Mutating a nanobody against the KH-like domain of Der

The starting design was a nanobody (VHH) set against the strands and neighbouring loops of the KH-like domain of the GTPase Der from Parasynechococcus marenigrum. All structures and outcomes here were computed, and none was measured.

Target: RRVSTSVVNEVLKEALSWRSPPTTRGGRQGRLYYGTQVASRPPSFTLFVNDPKLFGDTYRRYVERQIREGLGFDGTPVKLYWRGKQ

Starting design: EVQLVESGGGTVQPGGSLRLSCEVSGTNFRILSMGWDRQAPGKQRELVATIASDGGLDYADSVKGRFAISRDKDKNTVYLEMNNLKPEDTAVYYCDVLTVNTITGRGAWSWGQGTQVTVSS

A model of the two together, with the target as the first chain:
Amino acid sequence: RRVSTSVVNEVLKEALSWRSPPTTRGGRQGRLYYGTQVASRPPSFTLFVNDPKLFGDTYRRYVERQIREGLGFDGTPVKLYWRGKQ
Amino acid sequence: EVQLVESGGGTVQPGGSLRLSCEVSGTNFRILSMGWDRQAPGKQRELVATIASDGGLDYADSVKGRFAISRDKDKNTVYLEMNNLKPEDTAVYYCDVLTVNTITGRGAWSWGQGTQVTVSS
Repeated sequence: RRVSTSVVNEVLKEALSWRSPPTTRGGRQGRLYYGTQVASRPPSFTLFVNDPKLFGDTYRRYVERQIREGLGFDGTPVKLYWRGKQ
Repeated sequence: EVQLVESGGGTVQPGGSLRLSCEVSGTNFRILSMGWDRQAPGKQRELVATIASDGGLDYADSVKGRFAISRDKDKNTVYLEMNNLKPEDTAVYYCDVLTVNTITGRGAWSWGQGTQVTVSS
């Protein structure tokens, strides 16, 4: 099952508005710029971010749940690829 | 599909100032983020500053209070005002951009060729 990029980004925007990424002790905060679905078996998404290291495991699991529930993939493993400048 | 052209680098004494510019051109793109990275000899490339399309700012700790990133909202141009320059700021400075292709929806990071900044007495 494929989901449009506009719907993916709407869910991501809502998720970040509800719970912002934590700020590191250096004062930097994670920023998520764009998301898109890159596979369907399993549903897999690339998330373009400023720095993947700013998104800790707890926050990544929160976003994963928001994607799964918000895009209707309940009971399905989803994969998220966190891509920064590399 | 995008081209980045940096300018404004040069040699300056400690305490001096420089202003870097970078213009992004191309077809079928939308900018999501613009910024600057730098690489000194023998070191890894590091973040200097980023400005997101929504205006969000991100600075490396080493440049906070000395550097200011901004963009021209009427052009695809990003600036880096560098003040109180120190010898440790010596590096090649690269403009970077995150774009999305407006036809395919594909995101991509791109970098310019770099401009040299040298701070020496």

Residues are numbered sequentially along each chain, without an antibody numbering scheme.

Binder residues L32 and V100 lay against target Y34, which also formed a hydrogen bond with the backbone of binder G105. Binder S33 met target Y33, and L98 covered target Y33 and F48. Binder W109 spanned target Y33, G84 and K85, with a hydrogen bond to the G84 backbone. Target K85 also rested on binder W111 and formed salt bridges with binder D37 and D96. In CDR2, D54 and D58 paired with target R31 and R28, respectively, while framework K64 hydrogen-bonded to the backbone of target G26.

Each trial mutated the best binder so far, called the parent, and was compared with it.

Trial 1. G56R+L98I changed a glycine that grazed target R31 and the leucine over target Y33 and F48. The variant ranked far worse and could not be placed reliably on the target. Repulsion between arginines or a poor fit of isoleucine, which branches closer to the backbone, might have been responsible.

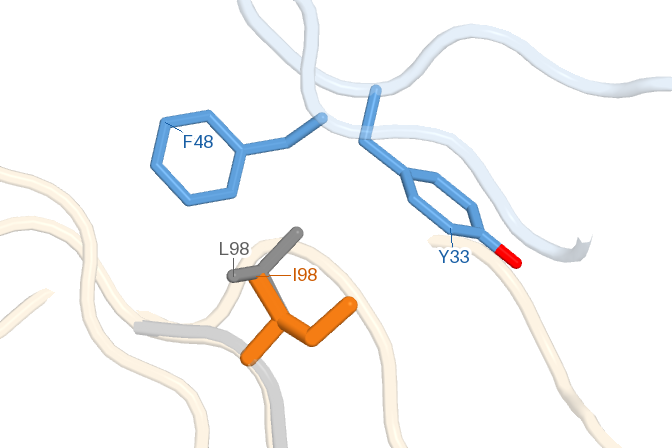
L98I overlaid on the parent's pose, with the old side chain gray, the new one orange, and target Y33 and F48 blue. Throughout, dashed lines are the polar contacts of just the one model drawn; only those that persist from model to model count as bonds in the text.

Trial 2. L98F+W109M replaced the same leucine and the tryptophan spanning target Y33, G84 and K85. The pair was predicted to be strongly deleterious, and no convincing complex emerged. Methionine lacks tryptophan's broad ring and hydrogen-bond donor, while phenylalanine may have crowded the target's aromatic side chains.

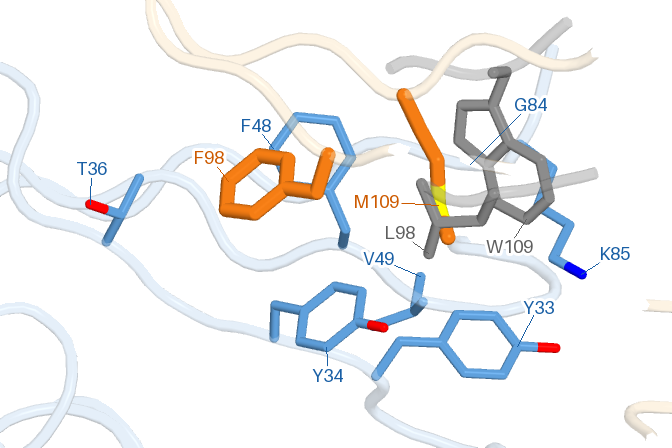
L98F+W109M with target Y33, F48, G84 and K85.

Trial 3. D58Y+D96Q+G107M removed the acids paired with target R28 and K85 and enlarged a glycine lying just within reach of target Y34 and F48. By the model, this variant was much less likely to bind. Its placement was uncertain, plausibly because neutral side chains could not sustain the salt bridges, though methionine's bulk may also have mattered.

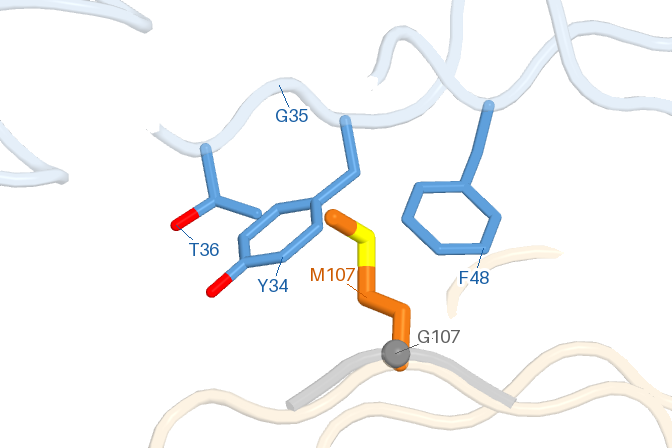
G107M overlaid on the parent's pose near target Y34 and F48.

Trial 4. Y59L+L98R+G105N altered a tyrosine with no lasting target contact, the leucine on target Y33 and F48, and the glycine whose backbone bonded to target Y34. It came out far behind in the prediction, without a dependable pose. Burying arginine's charge in a hydrophobic contact was a likely cost, although it was not tested alone.

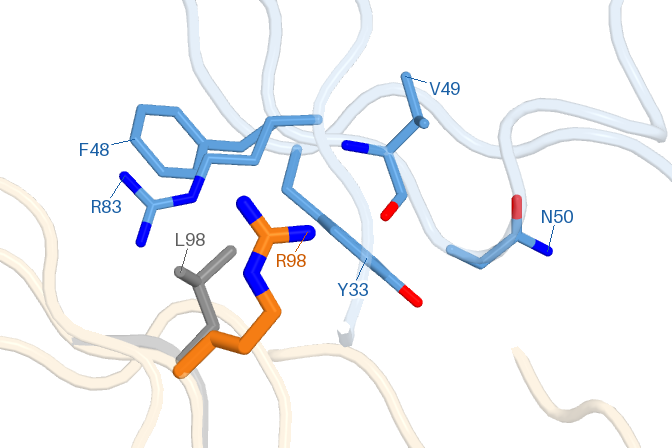
L98R superimposed on the parent's pose beside target Y33, F48 and R83.

Trial 5. D58E+L98I+V100I lengthened the acid paired with target R28, reshaped the leucine on target Y33 and F48, and enlarged the valine on target Y34. These mutations were expected to hurt badly, and the model found no trustworthy arrangement. Each preserved its residue's chemical class, suggesting that shape mattered at one or more of these sites.

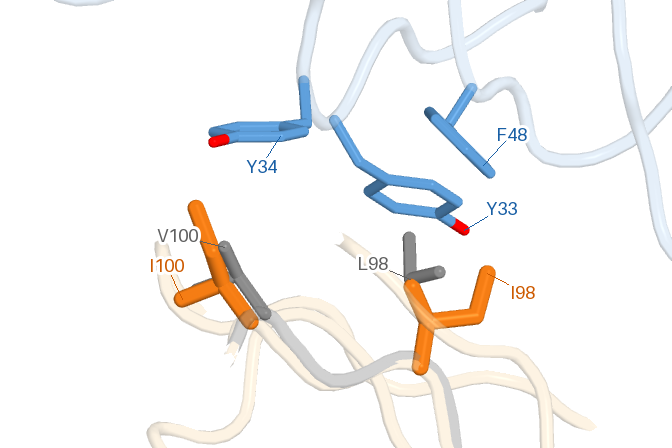
L98I+V100I overlaid on the parent's pose with target Y33, Y34 and F48.

Trial 6. Y59T+G107A changed the tyrosine that lacked a steady partner and added a methyl group to the glycine skimming target Y34 and F48. The variant ranked better and became the parent. A107 now nestled against both rings, whereas T59 only brushed target R28. Filling a small hydrophobic gap was a reasonable explanation, but the two mutations' contributions were not separated.

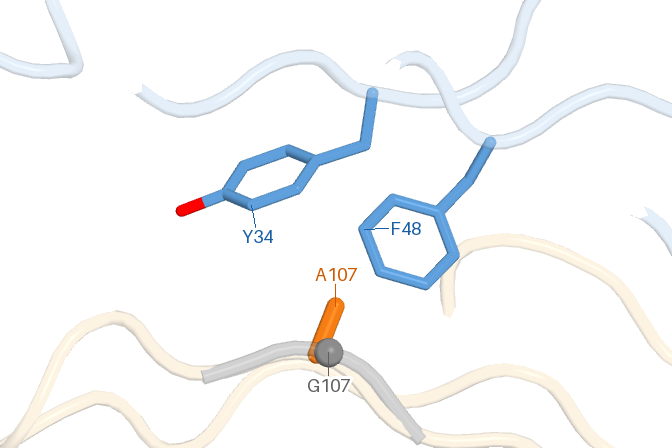
G107A beside target Y34 and F48.

Trial 7. R30H+D58N replaced an arginine at the edge of target Y34 and the aspartate that, in this parent, both paired with target R28 and hydrogen-bonded to target N50. The model judged binding much less likely and left the pose unresolved. Asparagine is about the size of aspartate but neutral, so lost charge was a plausible cause, with R30H also under suspicion.

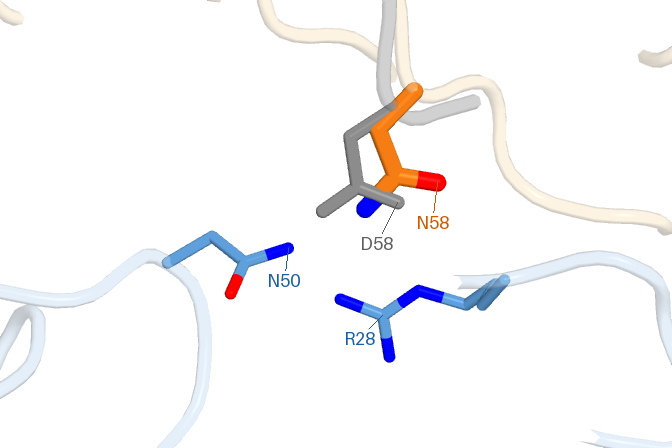
D58N superimposed on the parent's pose near target R28 and N50.

Trial 8. G56I+L98R put a branched side chain on the glycine near target R31 and a charged one in place of the leucine on target Y33 and F48. It ranked far worse, with no reliable complex. As in trial 4, arginine probably suited the aromatic surface poorly.

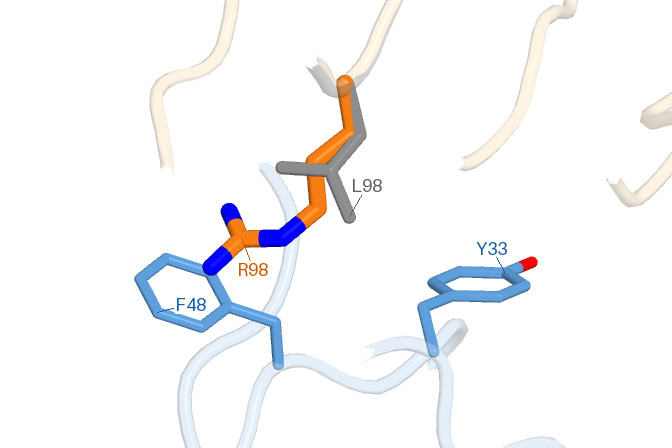
L98R overlaid on the parent's pose with target Y33 and F48.

Trial 9. T50I+W109I changed a threonine in faint contact with target Y33 and K85, along with the tryptophan over target Y33, G84 and K85. The prediction put this variant far behind and could not position it with confidence. Isoleucine, although hydrophobic, was probably too small to cover the same surface as tryptophan.

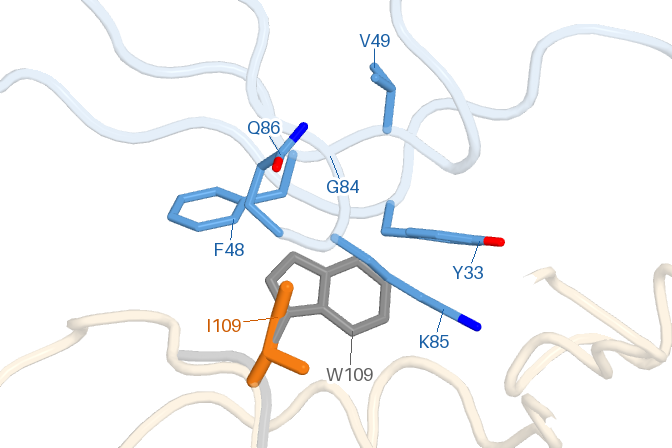
W109I superimposed on the parent's pose near target Y33, G84 and K85.

Trial 10. G56W+G105D gave side chains to two glycines, one grazing target R31 and the other bonded through its backbone to target Y34. The combination was predicted to be beneficial and was carried forward. W56 lay against target R31, and D105 met target T5 while keeping the backbone bond. An aromatic ring can attract arginine's flat, charged end, and the new contacts apparently outweighed the loss of binder A52's contact with target Y33 and D58's hydrogen bond to target N50.

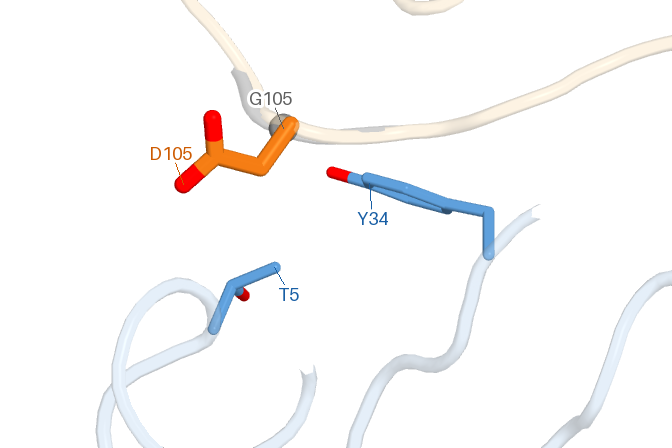
G105D with target T5 and Y34.

Trial 11. S33T+D58E+I103V enlarged the serine on target Y33, lengthened the acid paired with target R28, and trimmed an isoleucine with no regular contact. This variant came out ahead in the prediction and became the parent. T33 stayed on target Y33, and E58 kept the salt bridge while hydrogen-bonding to target N50. Elsewhere, binder W56 reached target Y33 and D105 gained a hydrogen bond to target T5, though W109 lost its bond to the target G84 backbone. The benefit may have come from several small adjustments together.

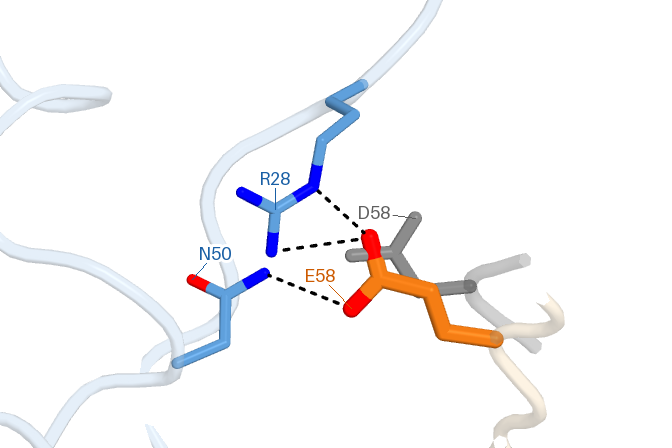
D58E with target R28 and N50.

Trial 12. V100A+A107K shortened the valine on target Y34 and placed lysine where alanine met target Y34 and F48. The pair was expected to hurt greatly, and no credible pose was found. The first mutation probably withdrew cover from the tyrosine, while the second may have forced a long, charged chain into a small hydrophobic space.

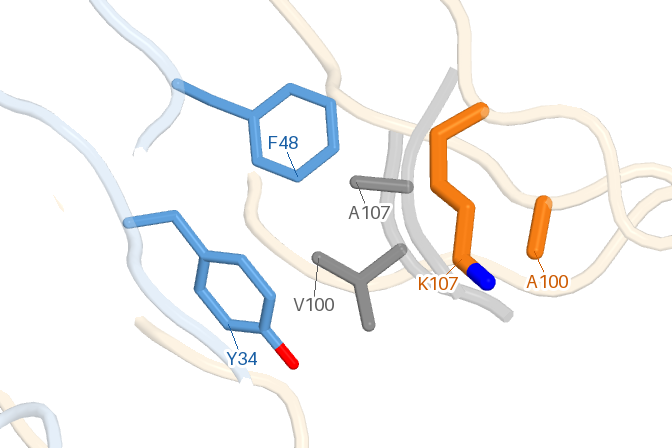
V100A+A107K beside target Y34 and F48.

Trial 13. T33M+D96A+A107G changed the threonine on target Y33, the aspartate paired with target K85, and the alanine on target Y34 and F48. The variant ranked far worse. M33 still met target Y33, but A96 lost the salt bridge, and both A96 and G107 scarcely reached their partners. Binder W56 also left target Y33, and E58 lost its bond to target N50, although W109 regained its bond to target G84. Lost charge pairing and looser packing probably both contributed.

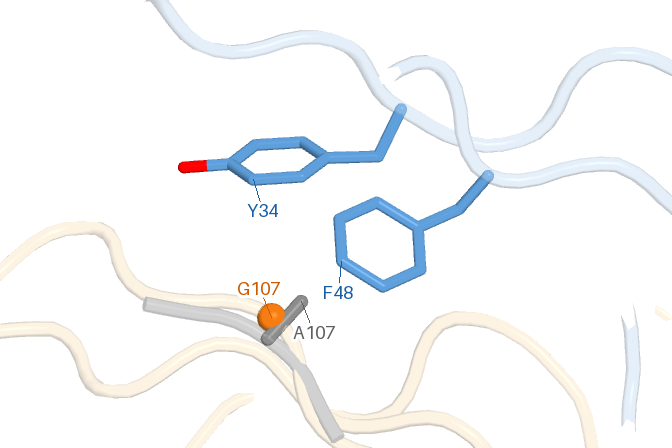
A107G beside target Y34 and F48.

Trial 14. L32Y+D96Y+L98M replaced the leucine on target Y34, the acid at target K85, and the leucine on target Y33 and F48. Together they were predicted to be highly deleterious. Binder Y32 touched both target tyrosines, but Y96 met K85 without a salt bridge, M98 retained only F48, and D105 lost its backbone bond to target Y34. Added aromatic surface seemingly could not make up for those losses.

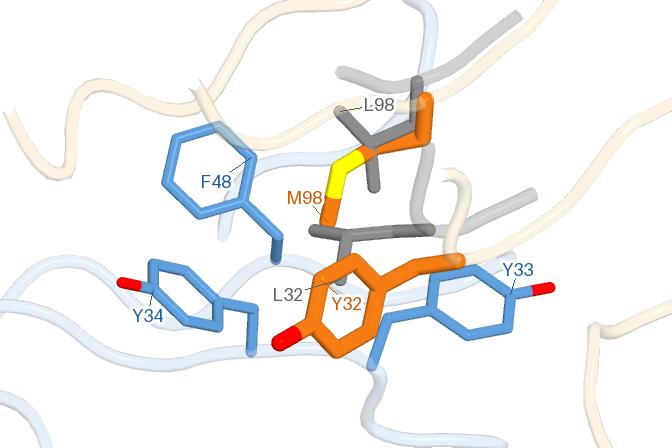
L32Y+L98M with target Y33, Y34 and F48.

Trial 15. N28F+A108S changed a CDR1 residue and a CDR3 residue, neither in sustained contact with the target. The pair was predicted to be neutral, and the parent was kept. Neither new side chain engaged the target, which likely explained the lack of effect.

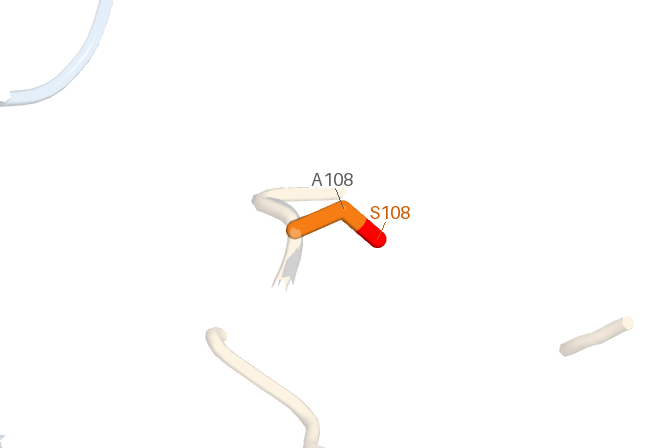
A108S, with no target residue near enough to draw.

Trial 16. E58F+D105W substituted aromatics for the glutamate linked to target R28 and N50 and the aspartate linked to target T5 and Y34. By the model, the result was far less likely to bind. The nanobody sat differently, with F58 against target Y33 and W105 lacking any stable partner. The polar contacts may therefore have helped set the parent's orientation.

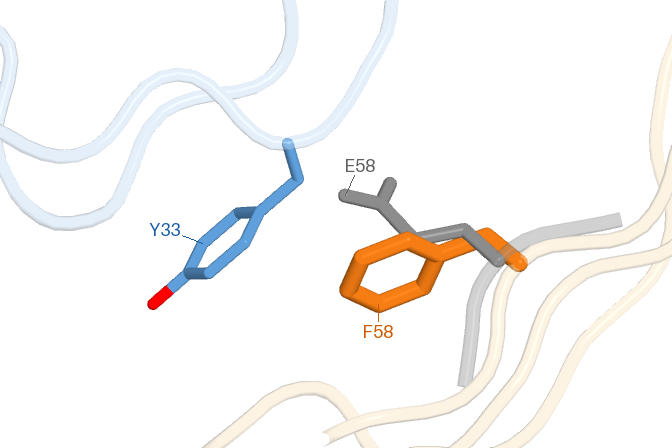
E58F near target Y33, with the parent overlaid on the variant's pose.

Trial 17. W56E+E58D replaced the tryptophan on target R31 and Y33 with an acid and shortened the glutamate at target R28 and N50. It ranked about level with the parent, which was retained. E56 formed a salt bridge with target R31, and D58 kept both partners. Binder A52 also met target Y33, and the backbone of binder L57 bonded to target R31. Charge pairing thus appeared able to stand in for aromatic packing at this arginine.

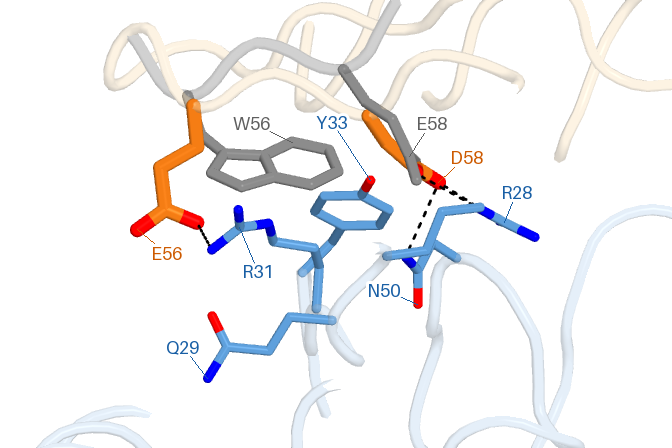
W56E+E58D with target R28, R31, Y33 and N50.

Trial 18. L98I+D105P altered the leucine over target Y33 and F48 and the aspartate hydrogen-bonded to target T5 and, through its backbone, Y34. The variant fell far behind in the prediction, its placement uncertain. Proline restricts the backbone and lacks an amide hydrogen, which could have disrupted the bond to Y34, but L98I had also appeared in earlier losing variants.

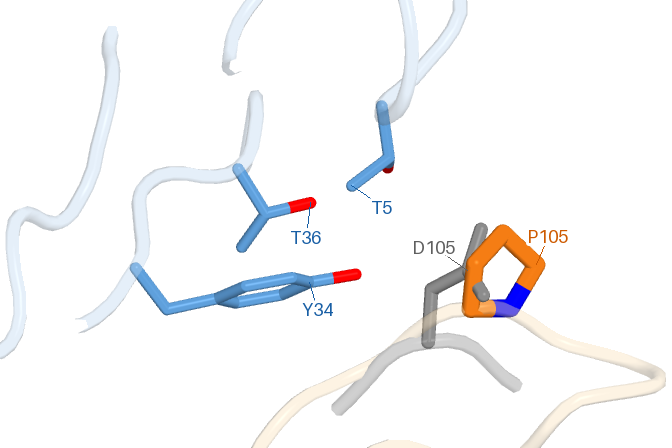
D105P near target T5, Y34 and T36.

Trial 19. D96L+W109E removed the acid paired with target K85 and put an acid in place of the tryptophan across target Y33, G84 and K85. This was expected to hurt severely, and it yielded no dependable complex. A plausible reading was that the lysine's acidic and hydrophobic neighbours could not simply trade places.

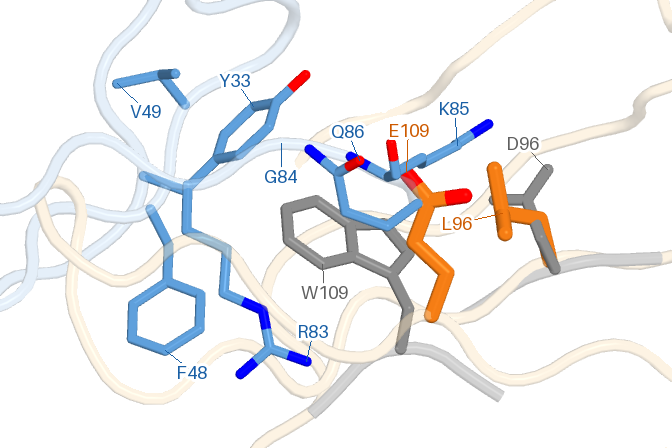
D96L+W109E overlaid on the parent's pose with target Y33, G84 and K85.

The best design overall came from trial 11 and carried S33T+G56W+D58E+Y59T+I103V+G105D+G107A. It ranked far better than the starting design, and its interface was predicted with confidence.

Final design: EVQLVESGGGTVQPGGSLRLSCEVSGTNFRILTMGWDRQAPGKQRELVATIASDGWLETADSVKGRFAISRDKDKNTVYLEMNNLKPEDTAVYYCDVLTVNTVTDRAAWSWGQGTQVTVSS

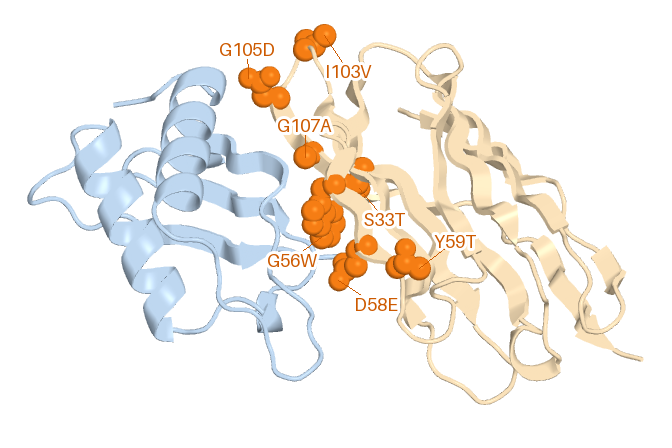
The whole final complex, with the target pale blue, the binder pale orange, and side chains that differ from the start as orange spheres.

The predictions favored close hydrophobic cover over target Y33, Y34 and F48, supplied by binder L32, T33, L98, V100, A107 and W109. Every variant that replaced L98 or W109 ranked far worse, although each carried other mutations too. At binder position 107, alanine seemed the best fit: glycine made little contact, and methionine and lysine appeared only in losing variants.

Around this aromatic patch, the predictions favored partners for the target's positive charges. Target K85 was held by binder D37 and D96, alongside W109 and W111. Target R28 was best served by aspartate or glutamate at binder position 58, and target R31 accepted either tryptophan or glutamate at position 56. Aspartate at binder position 105 reached target T5 while preserving the backbone bond to target Y34. By the model, the changes to avoid were removing the charge at binder position 58 or 96, shrinking W109, reshaping L98, and pushing long, positively charged side chains onto the target's aromatic patch.